# Fitting a nanobody to the edge of a sulfurtransferase

How does a protein grip a surface that mixes exposed backbone, greasy side chains and charges? Polar groups give up water when they are buried and need new partners in return, while the nonpolar groups beside them need a close fit. That is the problem posed by this site on a TusA-related sulfurtransferase from Gammaproteobacteria.

The target: MQRVHKLRDIIRASIDQREAFQNNPVSDLNSPTANLEIDARGLACPMPLLKAKQGLSRLDAGQRLRLLATDPGSERDFKTFVKLSEHTLIAFNKQDDVFEYLLEKGEYTSQ

The starting nanobody: DVQLQASGGGSVQAGGSLRLSCVASQNISNLYAIGWYRQVPGSQRERVALIDAAGIVYAGSVEGRFTISRDNAKNSIYLQMNNLKPEDSAVYYCRATSGGSYWGQGTQVTVSS

The two are predicted to dock like this:
């Protein structure tokens, strides 16, 4: 928890300084929390996405997963995955070659 | 907490257009995701359009006919629905996410042949 908190603090500061590609979604009043945090830095694609899928399978609908990655190919993987699923990409940030993905598990599933 | 007020539903003939609006009680520039969903009785709610950190996505059945947009100055989210079909008939709900997910009360869209 504490190691994740230190990294979380760095990411929060980075979000405050970066250009928003949508709404730069950082706010002290609405700061997102995650039910599961995964550090996938140093892993090559597709491993960050595979870890995210494994993590999401352990969550209930509406719960959130935060994942960190360094492979720039992860951006395409995560954006494609979200578009083909019911999940929501709550936050996407890039700072010093570290990518943060905050996903919310979709509330609806189809067999 | 974010309160959302949806409006703009109604009855139209097939081929017609409607524009749905959703006004948020708080500044929408801080929201993480904004979308429109629809539900017919007896079915689960279906994602129609979403703006999130990945960009904009549409359900395949509405792509090319519906356009989601936002106006941060008016704290409003819109769904422009063109070339409406009877199968588009549903209650439409706007959704916003921040610390949690919040839903509007819904607005009925009815498309007759």
């Amino acid at each position: 928890m504490q190691r994740v908190h230190k990294l979380r603090d760095i990411i929060r500061a980075s979000i405050d300084q970066r250009e928003a590609f949508q709404n730069n979604p950082v706010s002290d009043l609405n700061s997102p929390t995650a039910n599961l945090e995964i550090d996938a830095r140093g892993l090559a694609c597709p491993m960050p996405l595979l870890k995210a899928k494994q993590g999401l399978s352990r969550l209930d609908a509406g719960q959130r997963l935060r994942l960190l990655a360094t492979d720039p190919g992860s951006e395409r993987d995560f954006k494609t995955f979200v578009k083909l699923s019911e999940h929501t990409l709550i936050a996407f940030n890039k700072q010093d070659d570290v990518f943060e993905y905050l996903l919310e598990k979709g509330e609806y599933t189809s067999q | 907490d974010v309160q959302l007020q949806a409006s703009g539903g109604g009855s139209v003939q097939a081929g017609g257009s409607l524009r749905l609006s959703c006004v948020a009680s708080q500044n929408i520039s801080n929201l993480y995701a904004i979308g429109w969903y629809r539900q017919v009785p007896g079915s689960q709610r279906e994602r129609v359009a979403l703006i999130d950190a990945a960009g904009i996505v549409y359900a395949g059945s509405v792509e090319g006919r519906f356009t989601i947009s936002r106006d941060n100055a008016k704290n409003s989210i819109y769904l422009q629905m063109n070339n409406l079909k009877p199968e588009d008939s549903a209650v439409y709900y706007c959704r916003a996410t921040s610390g949690g997910s919040y839903w509007g009360q819904g607005t009925q869209v009815t498309v007759s042949s």

Every structure and binding outcome here is a computer prediction, not a measurement. Residues are numbered sequentially along each chain, not by an antibody scheme.

The site centres on the target strand from Thr88 to Phe92, with Lys79 and Lys83 on a neighbouring helix and Arg64 and Glu104 on other strands. Each mutant is made from the parent sequence, meaning the best design so far. All mutations are in the binder.

## 1. Positions 28, 54 and 99

Isoleucine 28 goes to histidine, alanine 54 to glycine and glycine 99 to proline. Ile28 has no steady contact, Ala54 rests against target Lys79 and Leu89, and the Gly99 backbone hydrogen-bonds to target Arg64.

Predicted affinity shows no real departure from the parent sequence, which stays. In a shifted pose, Gly54 only grazes its neighbours and Pro99 keeps the backbone bond. Binder Arg47 gains a bond to the target's Val82 backbone while binder Ser101 loses one to target Glu104, so gains and losses may cancel.

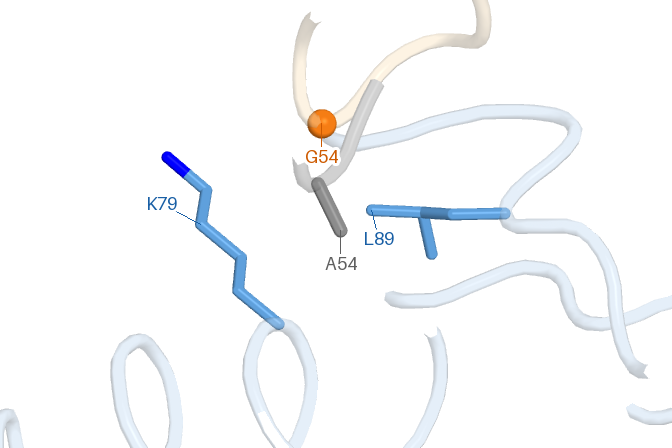
Alanine 54 to glycine near target Lys79 and Leu89, with the old side chain gray, the new one orange and target residues blue. Throughout, dashed lines are the polar contacts of just the one model drawn; a bond that most other predictions lack is treated as absent in the text.

## 2. Position 32

Tyrosine 32, in CDR1, goes to proline. The tyrosine lies against the target's own Pro32 and its Ile90.

So here's the deal: this mutant is predicted to bind better, and it becomes the parent sequence. The pose shifts, and the proline touches only Ile90. Its compact ring may stiffen the loop while still covering that nonpolar side chain.

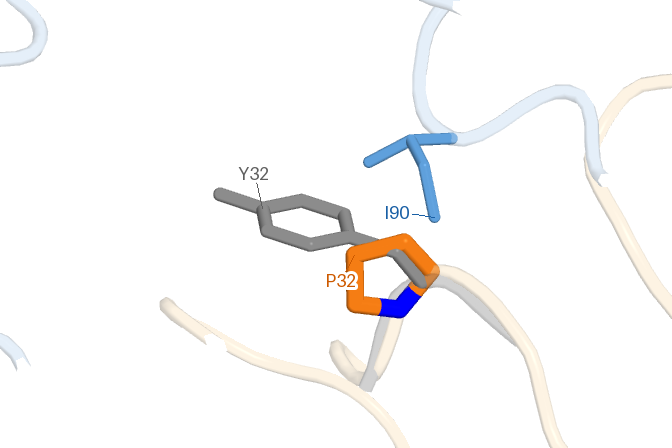
Tyrosine 32 to proline beside target Ile90, with the old binder laid onto the new pose.

## 3. Positions 50, 53 and 56

Leucine 50 goes to serine, alanine 53 to arginine and isoleucine 56 to phenylalanine. Leu50 leans on target Thr88, and Ile56 brushes Lys83. Ala53 pairs backbone to backbone with target Leu89 and also touches Ala91.

Judged against the parent sequence, the trio sharply diminishes predicted binding and is dropped. No reliable pose emerges. Lost cover over Thr88 or a bulky charge beside the strand could be responsible.

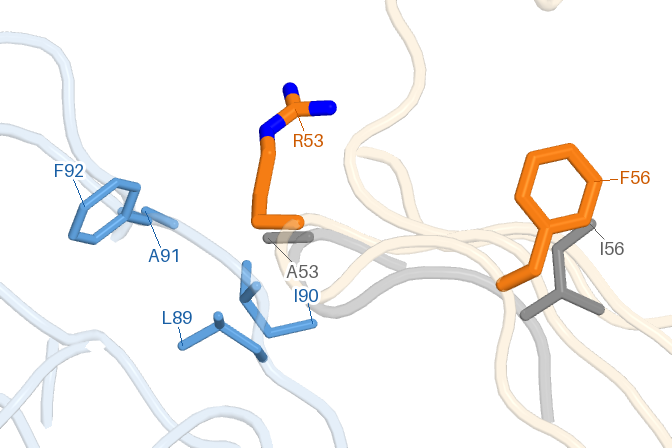
Alanine 53 to arginine and isoleucine 56 to phenylalanine, with target Leu89 through Phe92.

## 4. Positions 54 and 101

Alanine 54 goes to valine and serine 101 to asparagine. Ala54 now nestles among target Lys79, Lys83 and Leu89, its backbone bonded to Lys83. Ser101 hydrogen-bonds to Glu104.

Predicted affinity declines steeply, so the parent sequence stands. The complex cannot be placed with confidence. Branched valine may crowd the helix, or asparagine may miss the serine's bond.

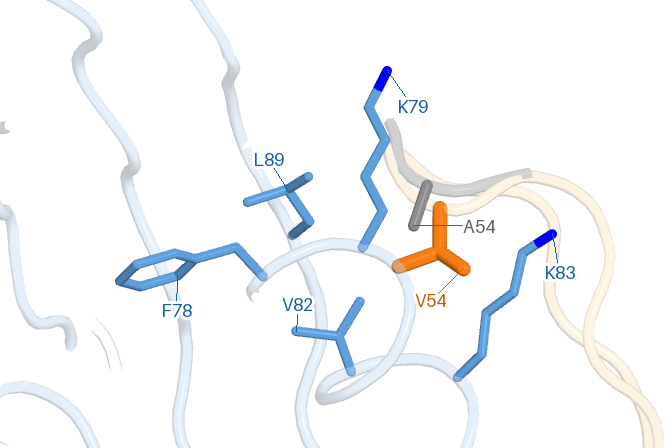
Alanine 54 to valine, laid onto the earlier pose near target Lys79, Val82, Lys83 and Leu89.

## 5. Positions 32 and 101

Proline 32 goes to valine and serine 101 to glutamine, altering the contacts with target Ile90 and Glu104 respectively.

This one is expected to bind much worse and is set aside, with no dependable pose. Valine lacks proline's backbone constraint and glutamine is much longer than serine, and either might matter.

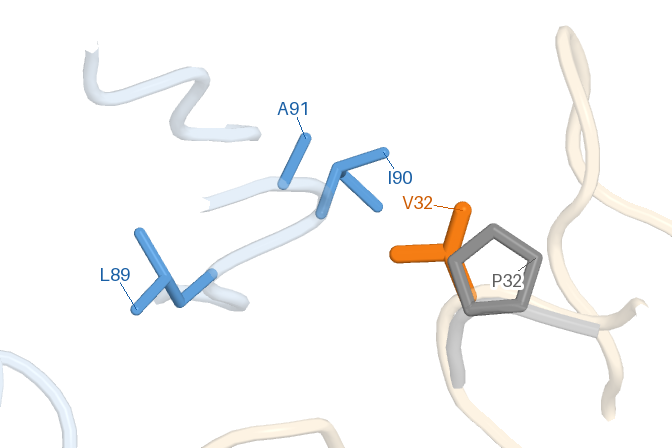
Proline 32 to valine, laid onto the earlier pose beside target Leu89, Ile90 and Ala91.

## 6. Positions 53, 56 and 102

Alanine 53, isoleucine 56 and tyrosine 102 all go to leucine. Ala53 pairs with target Leu89, Ile56 skims Lys83, and Tyr102 has no lasting contact.

Against the parent sequence, predicted binding is essentially unchanged, and the mutations are not kept. Leu53 preserves the backbone bond and also reaches target Ile90. Binder Ala54 picks up target Val82, while binder Asp52 stops packing against Leu89. Position 53 apparently has room for a larger side chain.

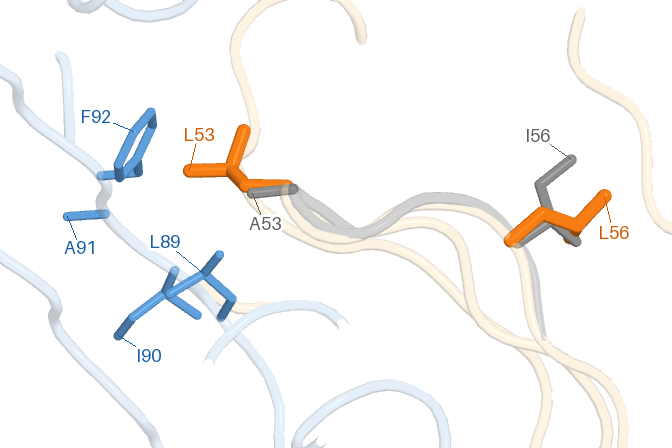
Alanine 53 and isoleucine 56 to leucine, with target Leu89 through Phe92 and the old binder laid onto the new pose.

## 7. Positions 54 and 55

Alanine 54 goes to tyrosine and glycine 55 to proline. Ala54 sits between the target's helix and strand, and Gly55 lightly touches Lys83.

Computed affinity falls far below that of the parent sequence, which stays. No trustworthy pose is found. Tyrosine may be too big for the gap, and proline may forbid a turn that glycine allows.

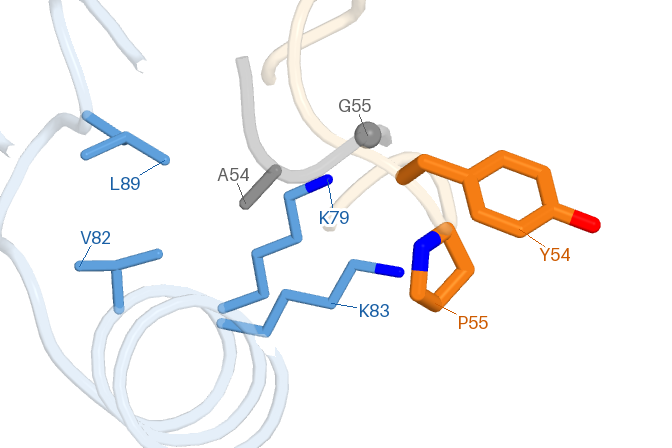
Alanine 54 to tyrosine and glycine 55 to proline, laid onto the earlier pose near target Lys79, Val82, Lys83 and Leu89.

## 8. Positions 52 and 101

Aspartate 52 goes to serine and serine 101 to glutamate. Asp52 lies along target Thr88 and Leu89 and hydrogen-bonds to the Leu89 backbone, while Ser101 bonds to Glu104.

The upshot is much weaker predicted binding, and the pair is discarded. The docking is uncertain, but serine may fall short of the strand, and glutamate would probably repel Glu104.

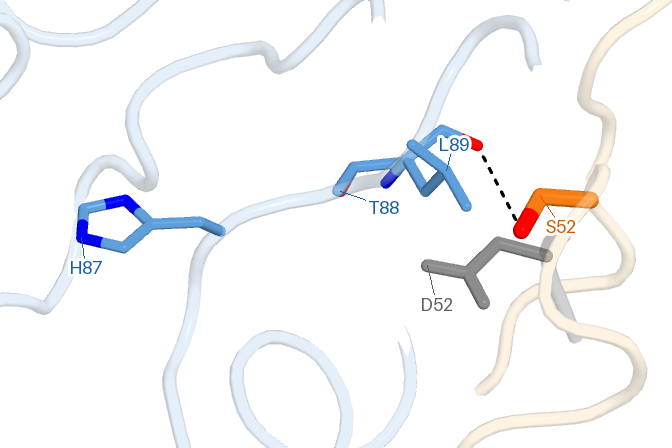
Aspartate 52 to serine, with target His87, Thr88 and Leu89.

## 9. Position 95

Arginine 95, in CDR3, goes to glutamine. The arginine hydrogen-bonds to target Thr88 and forms a salt bridge with Glu104.

Compared with the parent sequence, this single mutation greatly reduces predicted binding, leaves no convincing pose and is rejected. Glutamine can hydrogen-bond but is shorter and neutral, suggesting that Glu104 needs arginine's reach or charge.

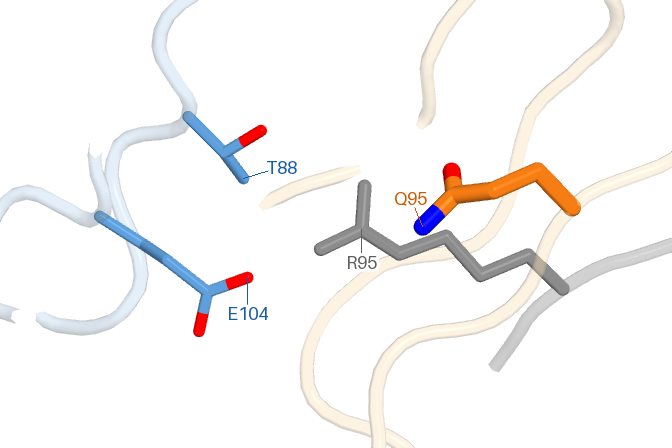
Arginine 95 to glutamine, with target Thr88 and Glu104.

## 10. Positions 57, 97 and 98

Valine 57 goes to serine, threonine 97 to histidine and serine 98 to glutamine. Val57 contacts target Lys83, Thr97 contacts Ile90, and Ser98 just brushes Arg64.

Predicted affinity improves greatly, making this the parent sequence. His97 lies against Thr88 and Ile90 and hydrogen-bonds to Glu104. Ser57 still meets Lys83, and Gln98 has no steady partner. Binder Arg47 gains bonds to target Thr88 and the Glu86 backbone, while Arg95 trades its Thr88 bond for a salt bridge with target Glu107.

Histidine's flat, polar ring plausibly suits a spot where a greasy patch borders an acid, though the three mutations share the credit.

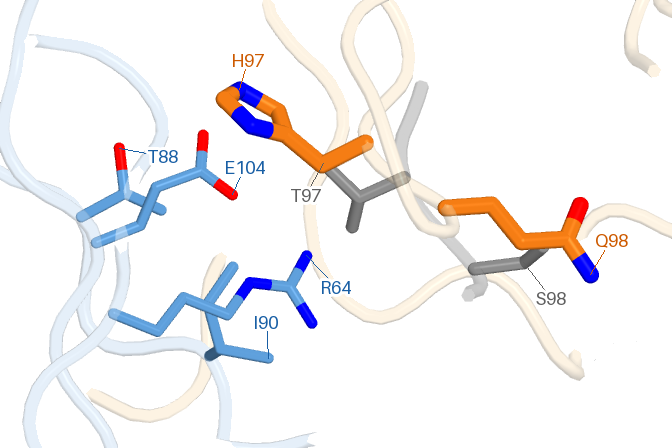
Threonine 97 to histidine and serine 98 to glutamine, with target Arg64, Thr88, Ile90 and Glu104.

## 11. Positions 50 and 53

Leucine 50 goes to serine and alanine 53 to isoleucine. Leu50 now only grazes target Thr88, and Ala53 still pairs with Leu89.

Here the prediction is far worse binding with no settled pose, so neither is kept. Leucine was tolerated at 53, but isoleucine branches closer to the backbone and might disturb the pairing. Serine 50, shared with mutant 3, is also a suspect.

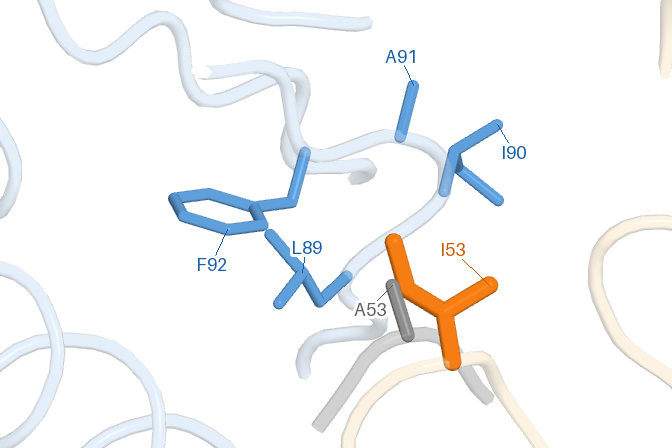
Alanine 53 to isoleucine, with target Leu89 through Phe92.

## 12. Positions 32 and 97

Proline 32 goes back to tyrosine and histidine 97 to isoleucine. Both current residues touch target Ile90, and His97 also meets Thr88 and bonds to Glu104.

Relative to the parent sequence, modelled binding is greatly diminished, and the mutant is dropped. Both replacements still touch Ile90, but isoleucine cannot bond to Glu104. The pose shifts, costing binder Arg47 its bonds to Glu86 and Thr88, although Gly99 gains one to Arg64. Nonpolar contact alone seems insufficient.

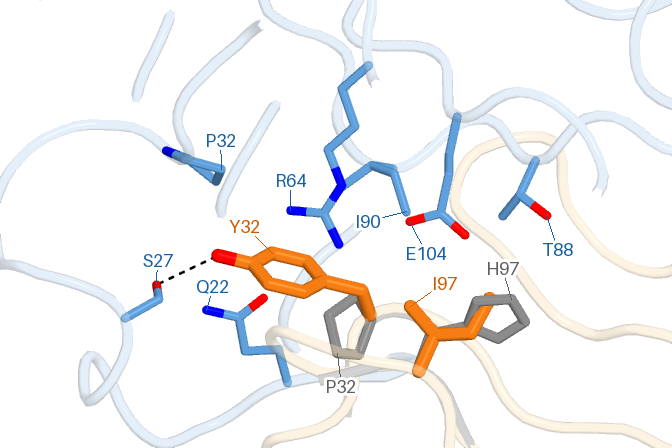
Proline 32 to tyrosine and histidine 97 to isoleucine near target Thr88, Ile90 and Glu104, with the old binder laid onto the new pose.

## 13. Positions 28 and 99

Isoleucine 28 goes to valine and glycine 99 to serine. Ile28 has no steady contact, and Gly99 skims target Arg64.

Computed affinity improves, and both mutations join the parent sequence. Neither residue gains a contact, but the backbone of binder Gln98 now bonds to Arg64. Serine, less flexible than glycine, may help hold the loop in place.

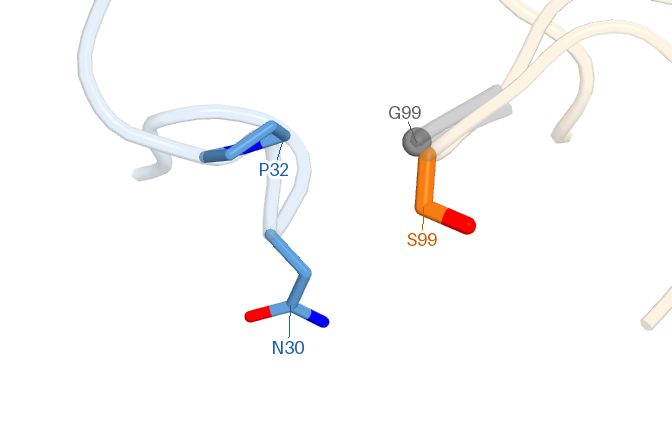
Glycine 99 to serine near target Asn30 and Pro32, with the old binder laid onto the new pose.

## 14. Positions 28, 51 and 99

Valine 28 goes to alanine, isoleucine 51 to tyrosine and serine 99 back to glycine. Of these, only Ser99 touches the target, faintly, at Arg64.

This mutant is predicted to bind much worse and is left behind. The Gln98 bond to Arg64 disappears, consistent with serine steadying the loop. That alone hardly explains so large a drop, and Ala28 or Tyr51 may disturb the nanobody's own packing.

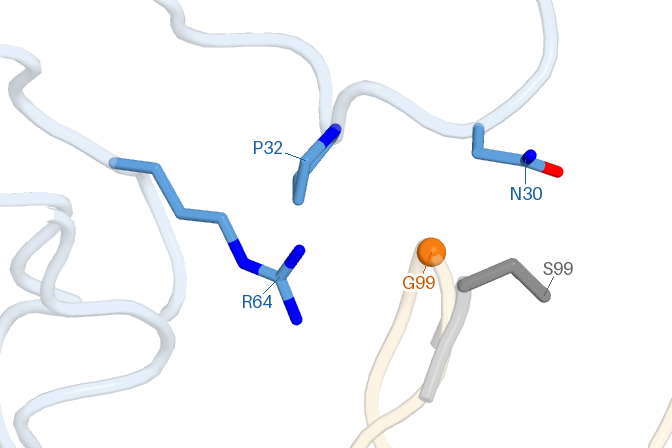
Serine 99 to glycine, with target Asn30, Pro32 and Arg64.

## 15. Position 33

Alanine 33 goes to tyrosine. The alanine makes glancing contact with target Thr88.

Set against the parent sequence, tyrosine sharply lowers predicted binding and is not adopted. No credible pose remains, probably because the ring needs more room than this spot offers.

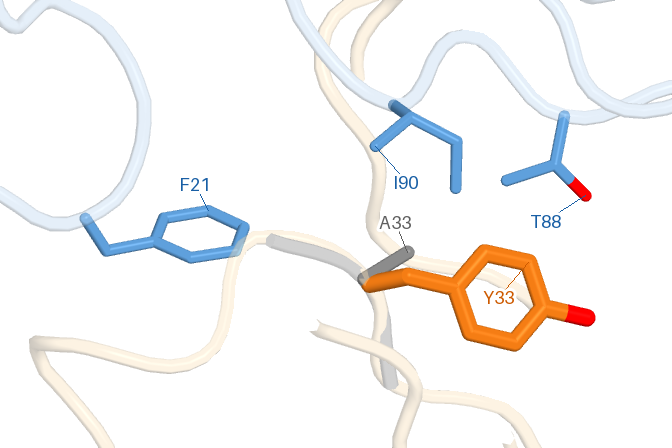
Alanine 33 to tyrosine, laid onto the earlier pose near target Phe21, Thr88 and Ile90.

## 16. Positions 31, 32 and 52

Leucine 31 goes to methionine, proline 32 to aspartate and aspartate 52 to serine. Leu31 has no steady contact, Pro32 rests on target Ile90, and Asp52 bonds to the Leu89 backbone.

Predicted affinity declines heavily, and the parent sequence stays. In a shifted pose, Asp32 still touches Ile90 and forms a salt bridge with Arg64, but Ser52 loses the backbone bond and scarcely reaches the strand. The new charge pair apparently cannot offset what is lost.

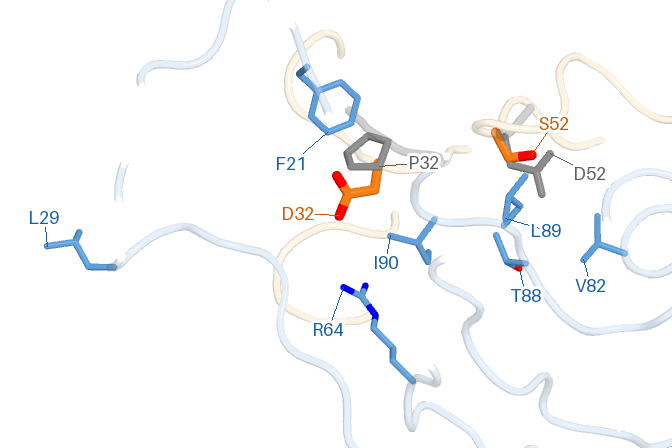
Proline 32 to aspartate and aspartate 52 to serine, with target residues including Arg64, Thr88, Leu89 and Ile90.

## What this target wants

The best design is mutant 13: DVQLQASGGGSVQAGGSLRLSCVASQNVSNLPAIGWYRQVPGSQRERVALIDAAGISYAGSVEGRFTISRDNAKNSIYLQMNNLKPEDSAVYYCRAHQSGSYWGQGTQVTVSS

It carries Val28, Pro32, Ser57, His97, Gln98 and Ser99. Its modelled interface is confident, and it is predicted to bind far better than the starting nanobody.

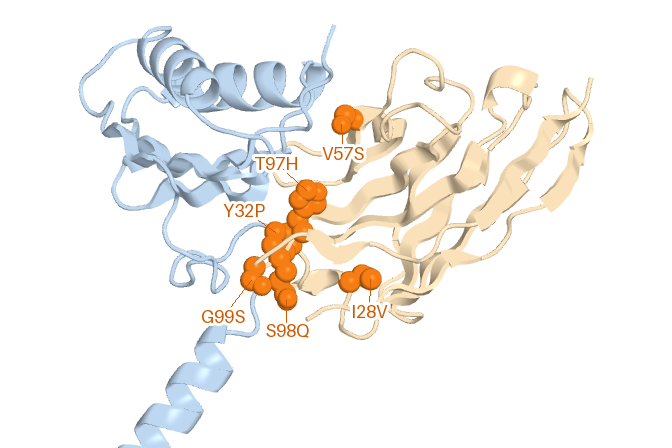
The final complex, with the target pale blue, the binder pale orange and side chains that differ from the start as orange spheres.

The predictions favor a binder that hydrogen-bonds to the target's exposed backbone: Asp52 and the backbone of residue 53 at Leu89, and Arg47 along Ser85 to His87. They favor Arg95 and His97 as charged and polar partners for target Glu104, compact Pro32 over Ile90, and Leu50 beside Thr88. Small Ala54 and Ser57 suit the helix, and Ser99 may help the Gln98 backbone reach Arg64.

The clearest things to avoid, each tested alone, are glutamine at 95 and tyrosine at 33. Larger residues at 54 or 101 and serine at 50 or 52 also accompany poor predictions, but only in combination with other mutations, so those warnings are less certain.